# A nanobody at the edge of a START domain

A proline, set where a strand gives way to a loop, is the landmark of this site, with acidic loops and helices nearby. The target is a coenzyme Q-binding protein COQ10 START domain-containing protein, and the binder is a nanobody. Every structure and binding effect here comes from calculation, not experiment.

Target sequence: MECSVVVHALLPGADAQRTFDRLADFGAYPEFTDAVRTVAVTTLSPTQVESAWEVNFRKGILVWTERDDIDPVARRIDFAQTKGDFSVFTGSWLVVEEDDVVRVEFASRFDLGIASLASLIDPVACAALRDAVGDILRGLFGADIEIDAVEAAPVAV

Starting nanobody: EVQLVESGGGLVQTGGSLRLSCTASGSISNFKFMGWYRQVPGTQYELVAGITSKGRLFYEDSVKGRFTISRDNAKNTLYLQMNSLKPEDTGMYYCAGIEKGYDDKSWGQGTQVTVSS

Here is the predicted structure of the unmutated complex.
């Protein structure tokens, strides 16, 4: 079952470029959030990395590798899994500044293969990714963050 | 360096009200963000309520509808009106702000709020 997950976070008083730089520094994530166990980053070009992730996910651990296209001018990251526990995992990060508030948007589509996650199947798998992303954002950006306007729903075929 | 001084804390019964004040030594219009934080035992400071220079408001979910943040630029003062207080609102409350052109917060020394049964 494919899910669509959208998370918005509001960072009052933040600087948009510094926010994006911290978001894009994937290798540092384990230092700031218990949700992320390990990240290994390999630079492929000035605008592309491969990142390999181990993330706590409710009753287990998700392991995957993705390609990340990083645009520091647009403050956007587009990613897609190249191998791992998802059958589908694609999405984007976007950082925008409005007045004195920075907004971080995570938007993704994912599908967990039944065989790789039989012990993790429960009715709230979509919400579990949403909650993990929220935990990551709170870890990176701390007490000033407000998680806003979240969606976690099955995608209609 | 702008100094922030909190006042208005104290002991109050459940269901009561308090108004916290935070007076700045300089102009609060120079802050891009100001807020009230409280320290949860064993954790970092958490934002209770905040206001941007353009008046956008932020509230922790547990205080929405009970607390109101406001400011008076002429008096260089930030306020927190705290209504319908609960024992779980007990804590040290800090005023803090981020000035335009800076990343670090300026912090007050804190004022204790104690809500009794």
């Amino acid at each position: 079952m494919e899910c669509s997950v959208v998370v918005h976070a509001l960072l009052p008083g933040a600087d948009a470029q510094r926010t994006f730089d911290r978001l894009a520094d994937f290798g540092a994530y384990p230092e700031f959030t218990d949700a992320v166990r390990t990240v290994a980053v390999t630079t492929l070009s000035p605008t592309q990395v491969e990142s390999a992730w181990e993330v706590n996910f409710r009753k287990g651990i998700l392991v995957w590798t993705e390609r990340d296209d990083i645009d520091p001018v647009a403050r956007r990251i587009d990613f897609a899994q190249t191998k791992g526990d998802f059958s589908v995992f694609t999405g984007s990060w976007l950082v925008v500044e409005e007045d004195d508030v920075v907004r971080v948007e995570f938007a993704s589509r994912f599908d967990l293969g039944i065989a790789s996650l039989a012990s993790l199947i429960d009715p709230v798998a979509c919400a579990a990714l949403r909650d993990a992303v929220g935990d990551i954002l709170r870890g990176l950006f701390g007490a000033d963050i407000e998680i806003d306007a979240v969606e976690a729903a099955p995608v209609a075929v | 360096e702008v100094q922030l001084v909190e006042s208005g804390g104290g002991l109050v019964q459940t269901g009561g009200s308090l108004r916290l004040s935070c007076t700045a030594s300089g102009s609060i219009s120079n802050f891009k963000f100001m807020g009230w934080y409280r320290q949860v035992p064993g954790t970092q400071y958490e934002l209770v309520a905040g206001i941007t220079s353009k008046g956008r408001l932020f509230y922790e979910d547990s205080v929405k509808g009970r607390f109101t943040i406001s400011r008076d630029n002429a008096k260089n003062t930030l306020y927190l009106q705290m209504n319908s207080l609960k024992p779980e609102d007990t804590g040290m409350y800090y005023c803090a702000g981020i000035e335009k052109g800076y990343d670090d917060k300026s912090w007050g020394q804190g004022t204790q709020v104690t809500v009794s049964s």

Residues are numbered sequentially along each chain, not by an antibody scheme. Each mutant is made from, and compared with, the template, meaning the best design so far.

## CDR3 and the target's loops

With leucine in place of the binder's Ile98, would you expect stronger or weaker binding?

Prediction: Weaker. Ile98, in CDR3, packs against the target's Gly13, whereas the mutant finds no reliable pose. Glycine lets a partner approach the backbone closely, so the fit may depend on isoleucine's exact shape.

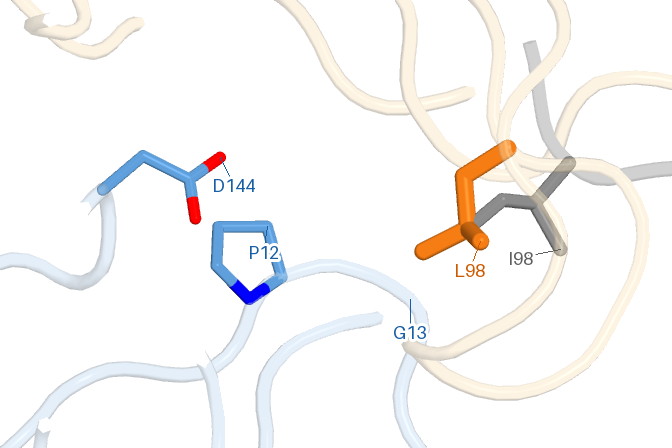
Leucine in place of Ile98 near the target's Pro12, Gly13 and Asp144, with the old side chain gray, the new one orange and target residues blue. In every panel, a dashed line is a polar contact in that particular model; the text follows the consensus of the predictions, so the two can differ.

Is leucine in place of the binder's Lys105 likely to hurt the interaction?

Prediction: Yes, it likely does. This CDR3 lysine forms a salt bridge with the target's Asp144, and the mutant cannot be placed with confidence. Leucine has no charge to offer the carboxylate, which probably explains the loss.

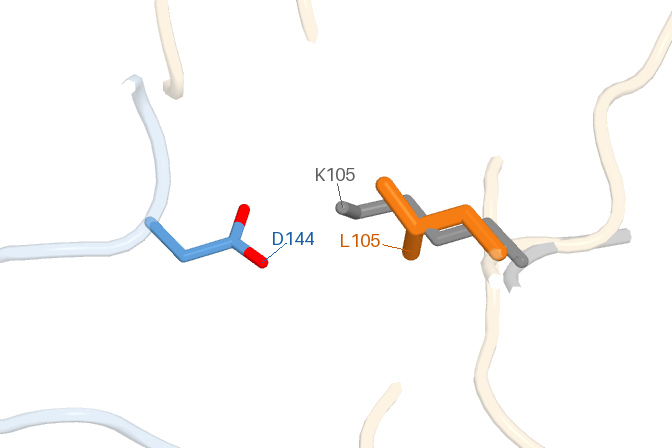
Leucine in place of Lys105, laid onto the template's pose, with the target's Asp144.

Does the mutant with threonine in place of Ile98 lose affinity?

Prediction: Yes, affinity is lost. The packing on the target's Gly13 gives way to an uncertain pose. Threonine branches like isoleucine but is smaller and polar, so both shape and nonpolar bulk seem to matter. The starting design remains the template.

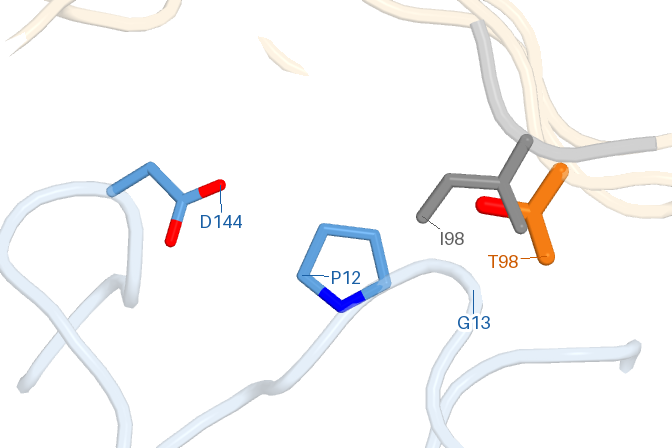
Threonine in place of Ile98, with the target's Pro12, Gly13 and Asp144.

## CDR3 and the target's helices

With isoleucine in place of the binder's Asp103, would you call the result stronger or weaker?

Prediction: Much stronger, and this mutant becomes the template. Asp103 touches only the target's Arg18, forming a salt bridge. Isoleucine gives up that bridge but packs against the target's Ala14, Asp15, Arg18, Thr19, Arg22 and Phe141. Although several of these are charged, their carbon atoms apparently form a patch suited to a nonpolar side chain.

The pose also shifts. The binder's Lys32 gains a salt bridge to the target's Glu97, and its Lys54 gains a backbone hydrogen bond with the target's Asp100. Framework Tyr37 trades its hydrogen bond to the target's Asp144 for packing, while the binder's Phe58 leaves the target's Leu10 and Glu146.

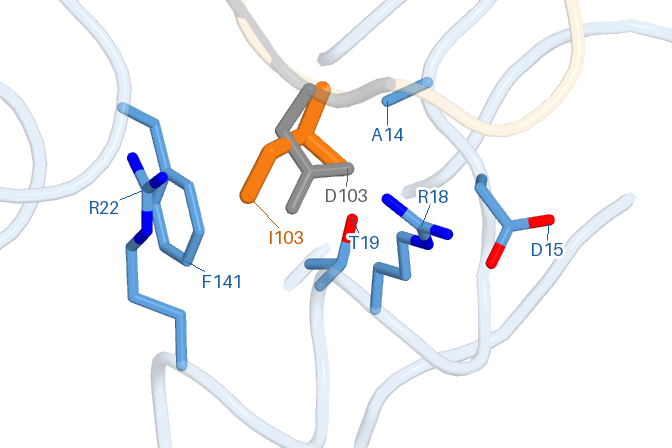
Isoleucine in place of Asp103, the old binder laid onto the new pose, with the target's Ala14, Asp15, Arg18, Thr19, Arg22 and Phe141.

Could leucine in place of the new Ile103 hurt the interaction?

Prediction: Yes, and badly. Leucine still reaches the target's Thr19, Arg22 and Phe141 but loses Ala14, Asp15 and Arg18. The binder's Tyr102 also loses its backbone hydrogen bond with Asp15. Binder Lys32 gains a hydrogen bond to the backbone of Ala14 but leaves the target's Asp100, and Ile98 leaves Ala14. Moving the branch one carbon outward seems enough to unseat CDR3.

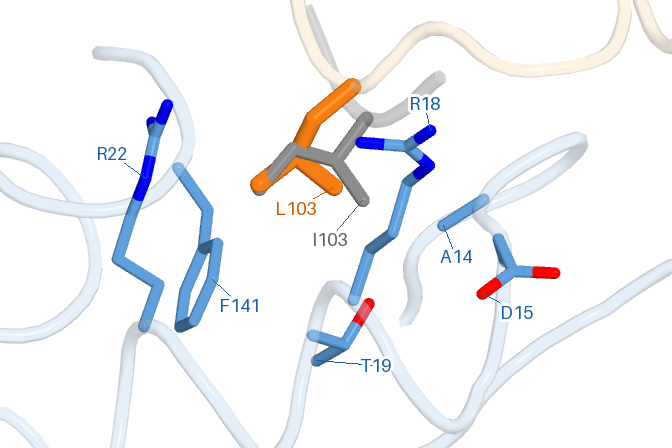
Leucine in place of Ile103, with the target's Ala14, Asp15, Arg18, Thr19, Arg22 and Phe141.

Does tyrosine in place of the binder's Gly101 cost affinity?

Prediction: Yes, a great deal. This CDR3 glycine makes a backbone hydrogen bond with the target's Arg18, and the mutant has no dependable pose. A ring may crowd the target, or the loop may need a bend that only glycine adopts easily.

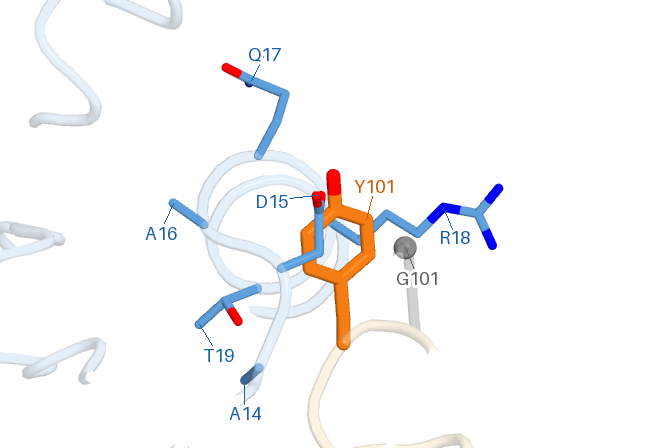
Tyrosine in place of Gly101, laid onto the template's pose, with the target's Ala14 through Thr19.

## The target's strands and Asp144

With tryptophan in place of the binder's Phe58, is binding stronger or weaker?

Prediction: Weaker. Phe58, in CDR2, lies against the target's Pro12 and Val101, both in strands. Tryptophan keeps only Val101, suggesting that the larger ring cannot settle against both nonpolar partners.

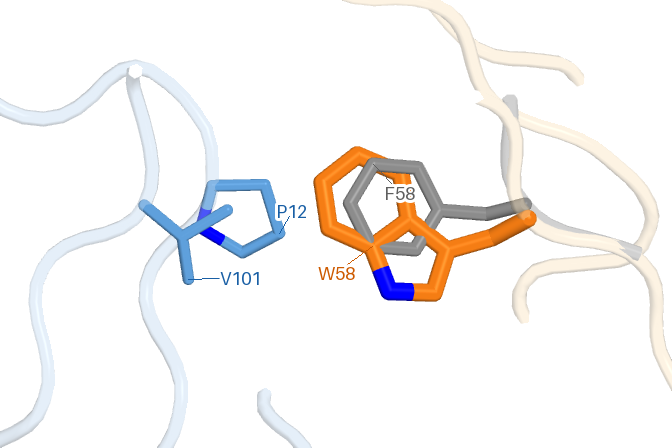
Tryptophan in place of Phe58, with the target's Pro12 and Val101.

Is arginine in place of Lys105 likely to hurt the interaction?

Prediction: Yes, it likely hurts. Arginine keeps the salt bridge to the target's Asp144, packs against it, and adds a hydrogen bond to the backbone of the target's Phe141. Meanwhile, the binder's Ile98 loses the target's Ala14. These contacts do not clearly explain the decline, but positive charge alone seems insufficient.

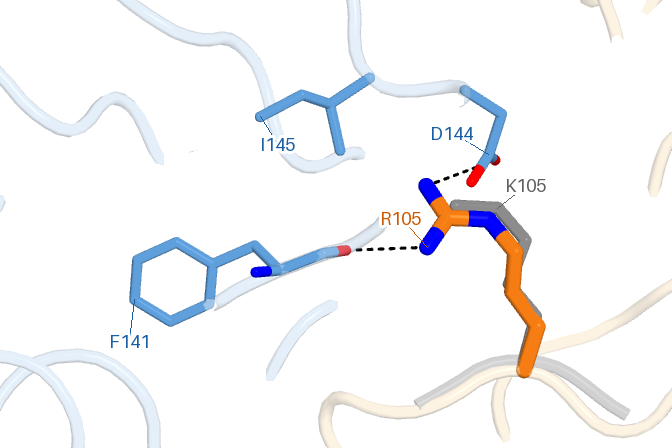
Arginine in place of Lys105, with the target's Phe141, Asp144 and Ile145.

Does the mutant with valine in place of the binder's Phe33 lose affinity?

Prediction: Yes, the loss is large. Phe33, in CDR1, rests on the target's Pro12, and with valine no convincing pose emerges. Aromatic faces pair well with proline rings, and valine probably cannot supply that broad surface.

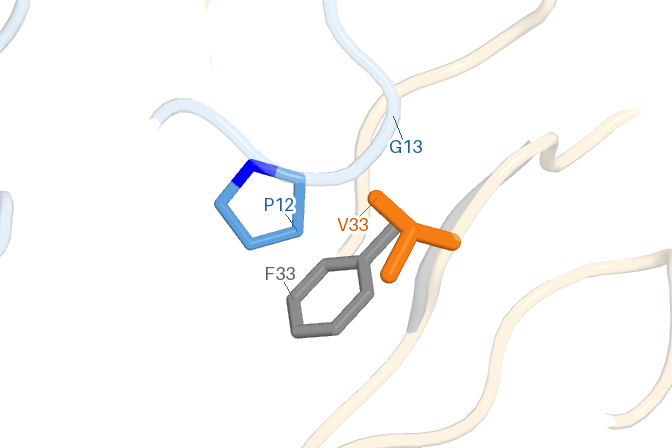
Valine in place of Phe33, laid onto the template's pose, with the target's Pro12 and Gly13.

With serine in place of Phe33, would you expect a stronger or weaker binder?

Prediction: Far weaker. Again the pose is uncertain. Small, polar serine offers the target's Pro12 little to pack against.

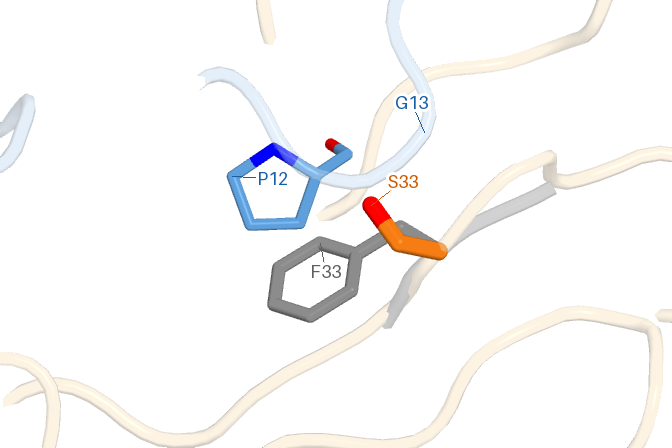
Serine in place of Phe33, laid onto the template's pose, with the target's Pro12 and Gly13.

## Across the three binding loops

Could glycine in place of the binder's Tyr102 hurt the interaction?

Prediction: No, it should help, and this mutant becomes the template. Position 102, in CDR3, hydrogen-bonds backbone to backbone with the target's Asp15 both before and after, so the ring is dispensable for that contact. In CDR2, Arg56 now packs on the target's Asp99 and hydrogen-bonds to the backbone of its Glu98, while the binder's Ile103 loses the target's Ala14. Added flexibility may let the nanobody settle differently, though the contacts do not establish this.

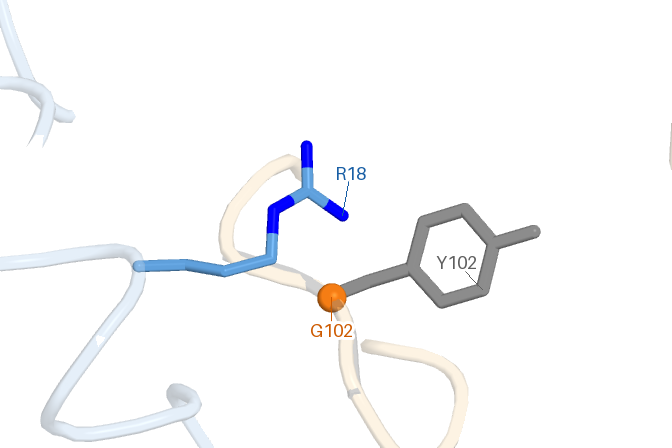
Glycine in place of Tyr102, with the target's Arg18.

Does isoleucine in place of Phe33 cost affinity?

Prediction: Yes, a large amount. The contact with the target's Pro12 gives way to an unresolved pose. Together with valine and serine, this suggests that the position needs a flat ring and not simply a nonpolar group.

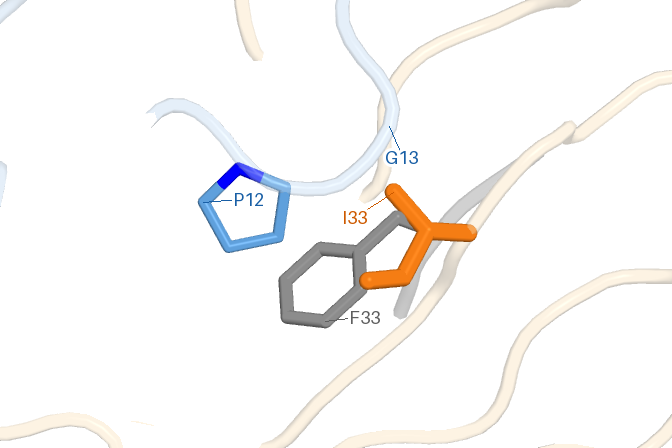
Isoleucine in place of Phe33, with the target's Pro12 and Gly13.

With tyrosine in place of the binder's Lys54, is the result stronger or weaker?

Prediction: Much weaker. In the template, this CDR2 lysine packs against the target's Asp100 and forms a salt bridge with it. The mutant has no trustworthy pose, plausibly because a neutral ring is a poor partner for this acidic loop.

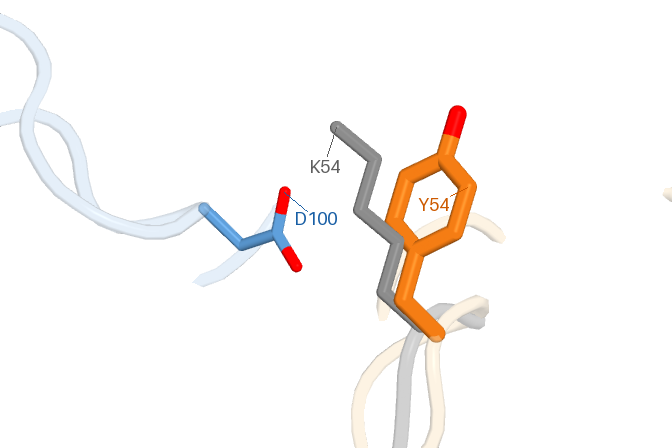
Tyrosine in place of Lys54, laid onto the template's pose, with the target's Asp100.

Is tryptophan in place of the binder's Asp104 likely to hurt the interaction?

Prediction: Yes, severely. Asp104, in CDR3, forms a salt bridge with the target's Arg22, and the mutant cannot be positioned reliably. Lost charge, added bulk or both could be responsible.

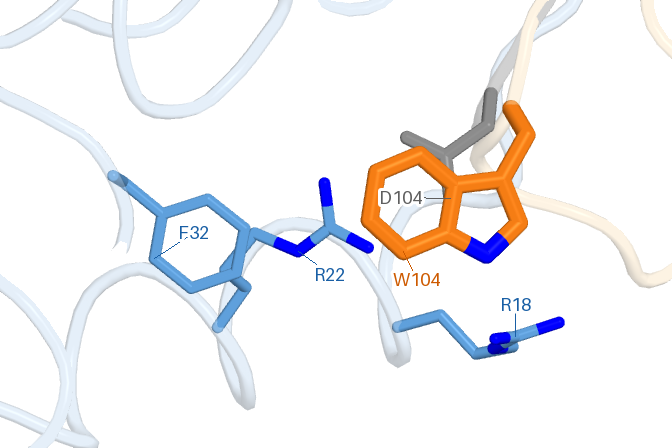
Tryptophan in place of Asp104, laid onto the template's pose, with the target's Arg18, Arg22 and Phe32.

Does the mutant with phenylalanine in place of Ile103 lose affinity?

Prediction: Yes, heavily. Ile103 nestles among the target's Asp15, Arg18, Thr19 and Arg22, whereas the mutant yields no firm pose. With aspartate and leucine also faring worse, the patch seems to prefer a compact nonpolar group branched close to the backbone.

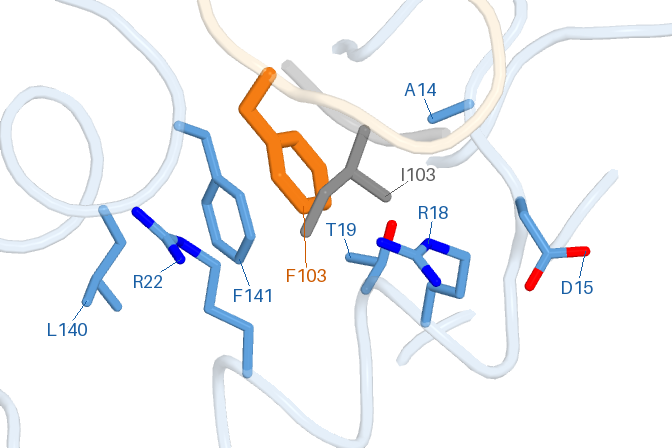
Phenylalanine in place of Ile103, with the target's Ala14, Asp15, Arg18, Thr19, Arg22, Leu140 and Phe141.

## The whole interface

The best design carries two mutations, isoleucine in place of Asp103 and glycine in place of Tyr102. It is predicted to bind far better than the starting nanobody, with moderate confidence in the modelled interface.

Final nanobody: EVQLVESGGGLVQTGGSLRLSCTASGSISNFKFMGWYRQVPGTQYELVAGITSKGRLFYEDSVKGRFTISRDNAKNTLYLQMNSLKPEDTGMYYCAGIEKGGIDKSWGQGTQVTVSS

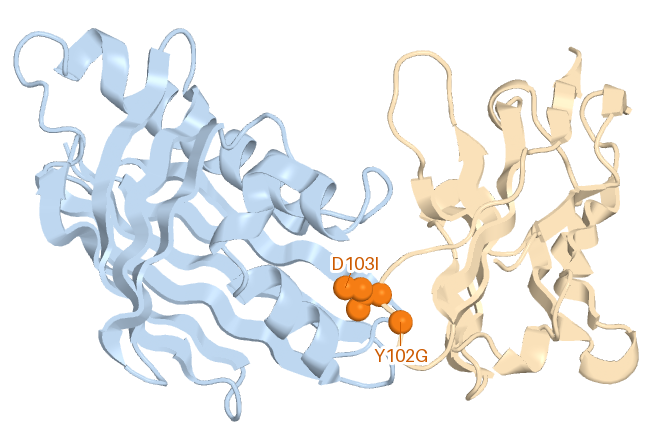
The whole final complex, with the target pale blue, the binder pale orange and the side chains that differ from the start as orange spheres.

The predictions favor closely fitted nonpolar side chains: the binder's Ile103 against the target's Arg18, Thr19 and Arg22, its Ile98 against Gly13, and its Phe33 and Phe58 against Pro12. Glycines at binder positions 101 and 102 suit a stretch that meets the target's Arg18 and Asp15 through its backbone. They also favor keeping the charge pairs of binder Lys54 with target Asp100, binder Asp104 with target Arg22, and binder Lys105 with target Asp144.

They disfavor removing the ring at binder position 33, enlarging it at 58, or adding one at 54, 101, 103 or 104. Even conservative swaps, leucine for either isoleucine or arginine for Lys105, are predicted to weaken binding.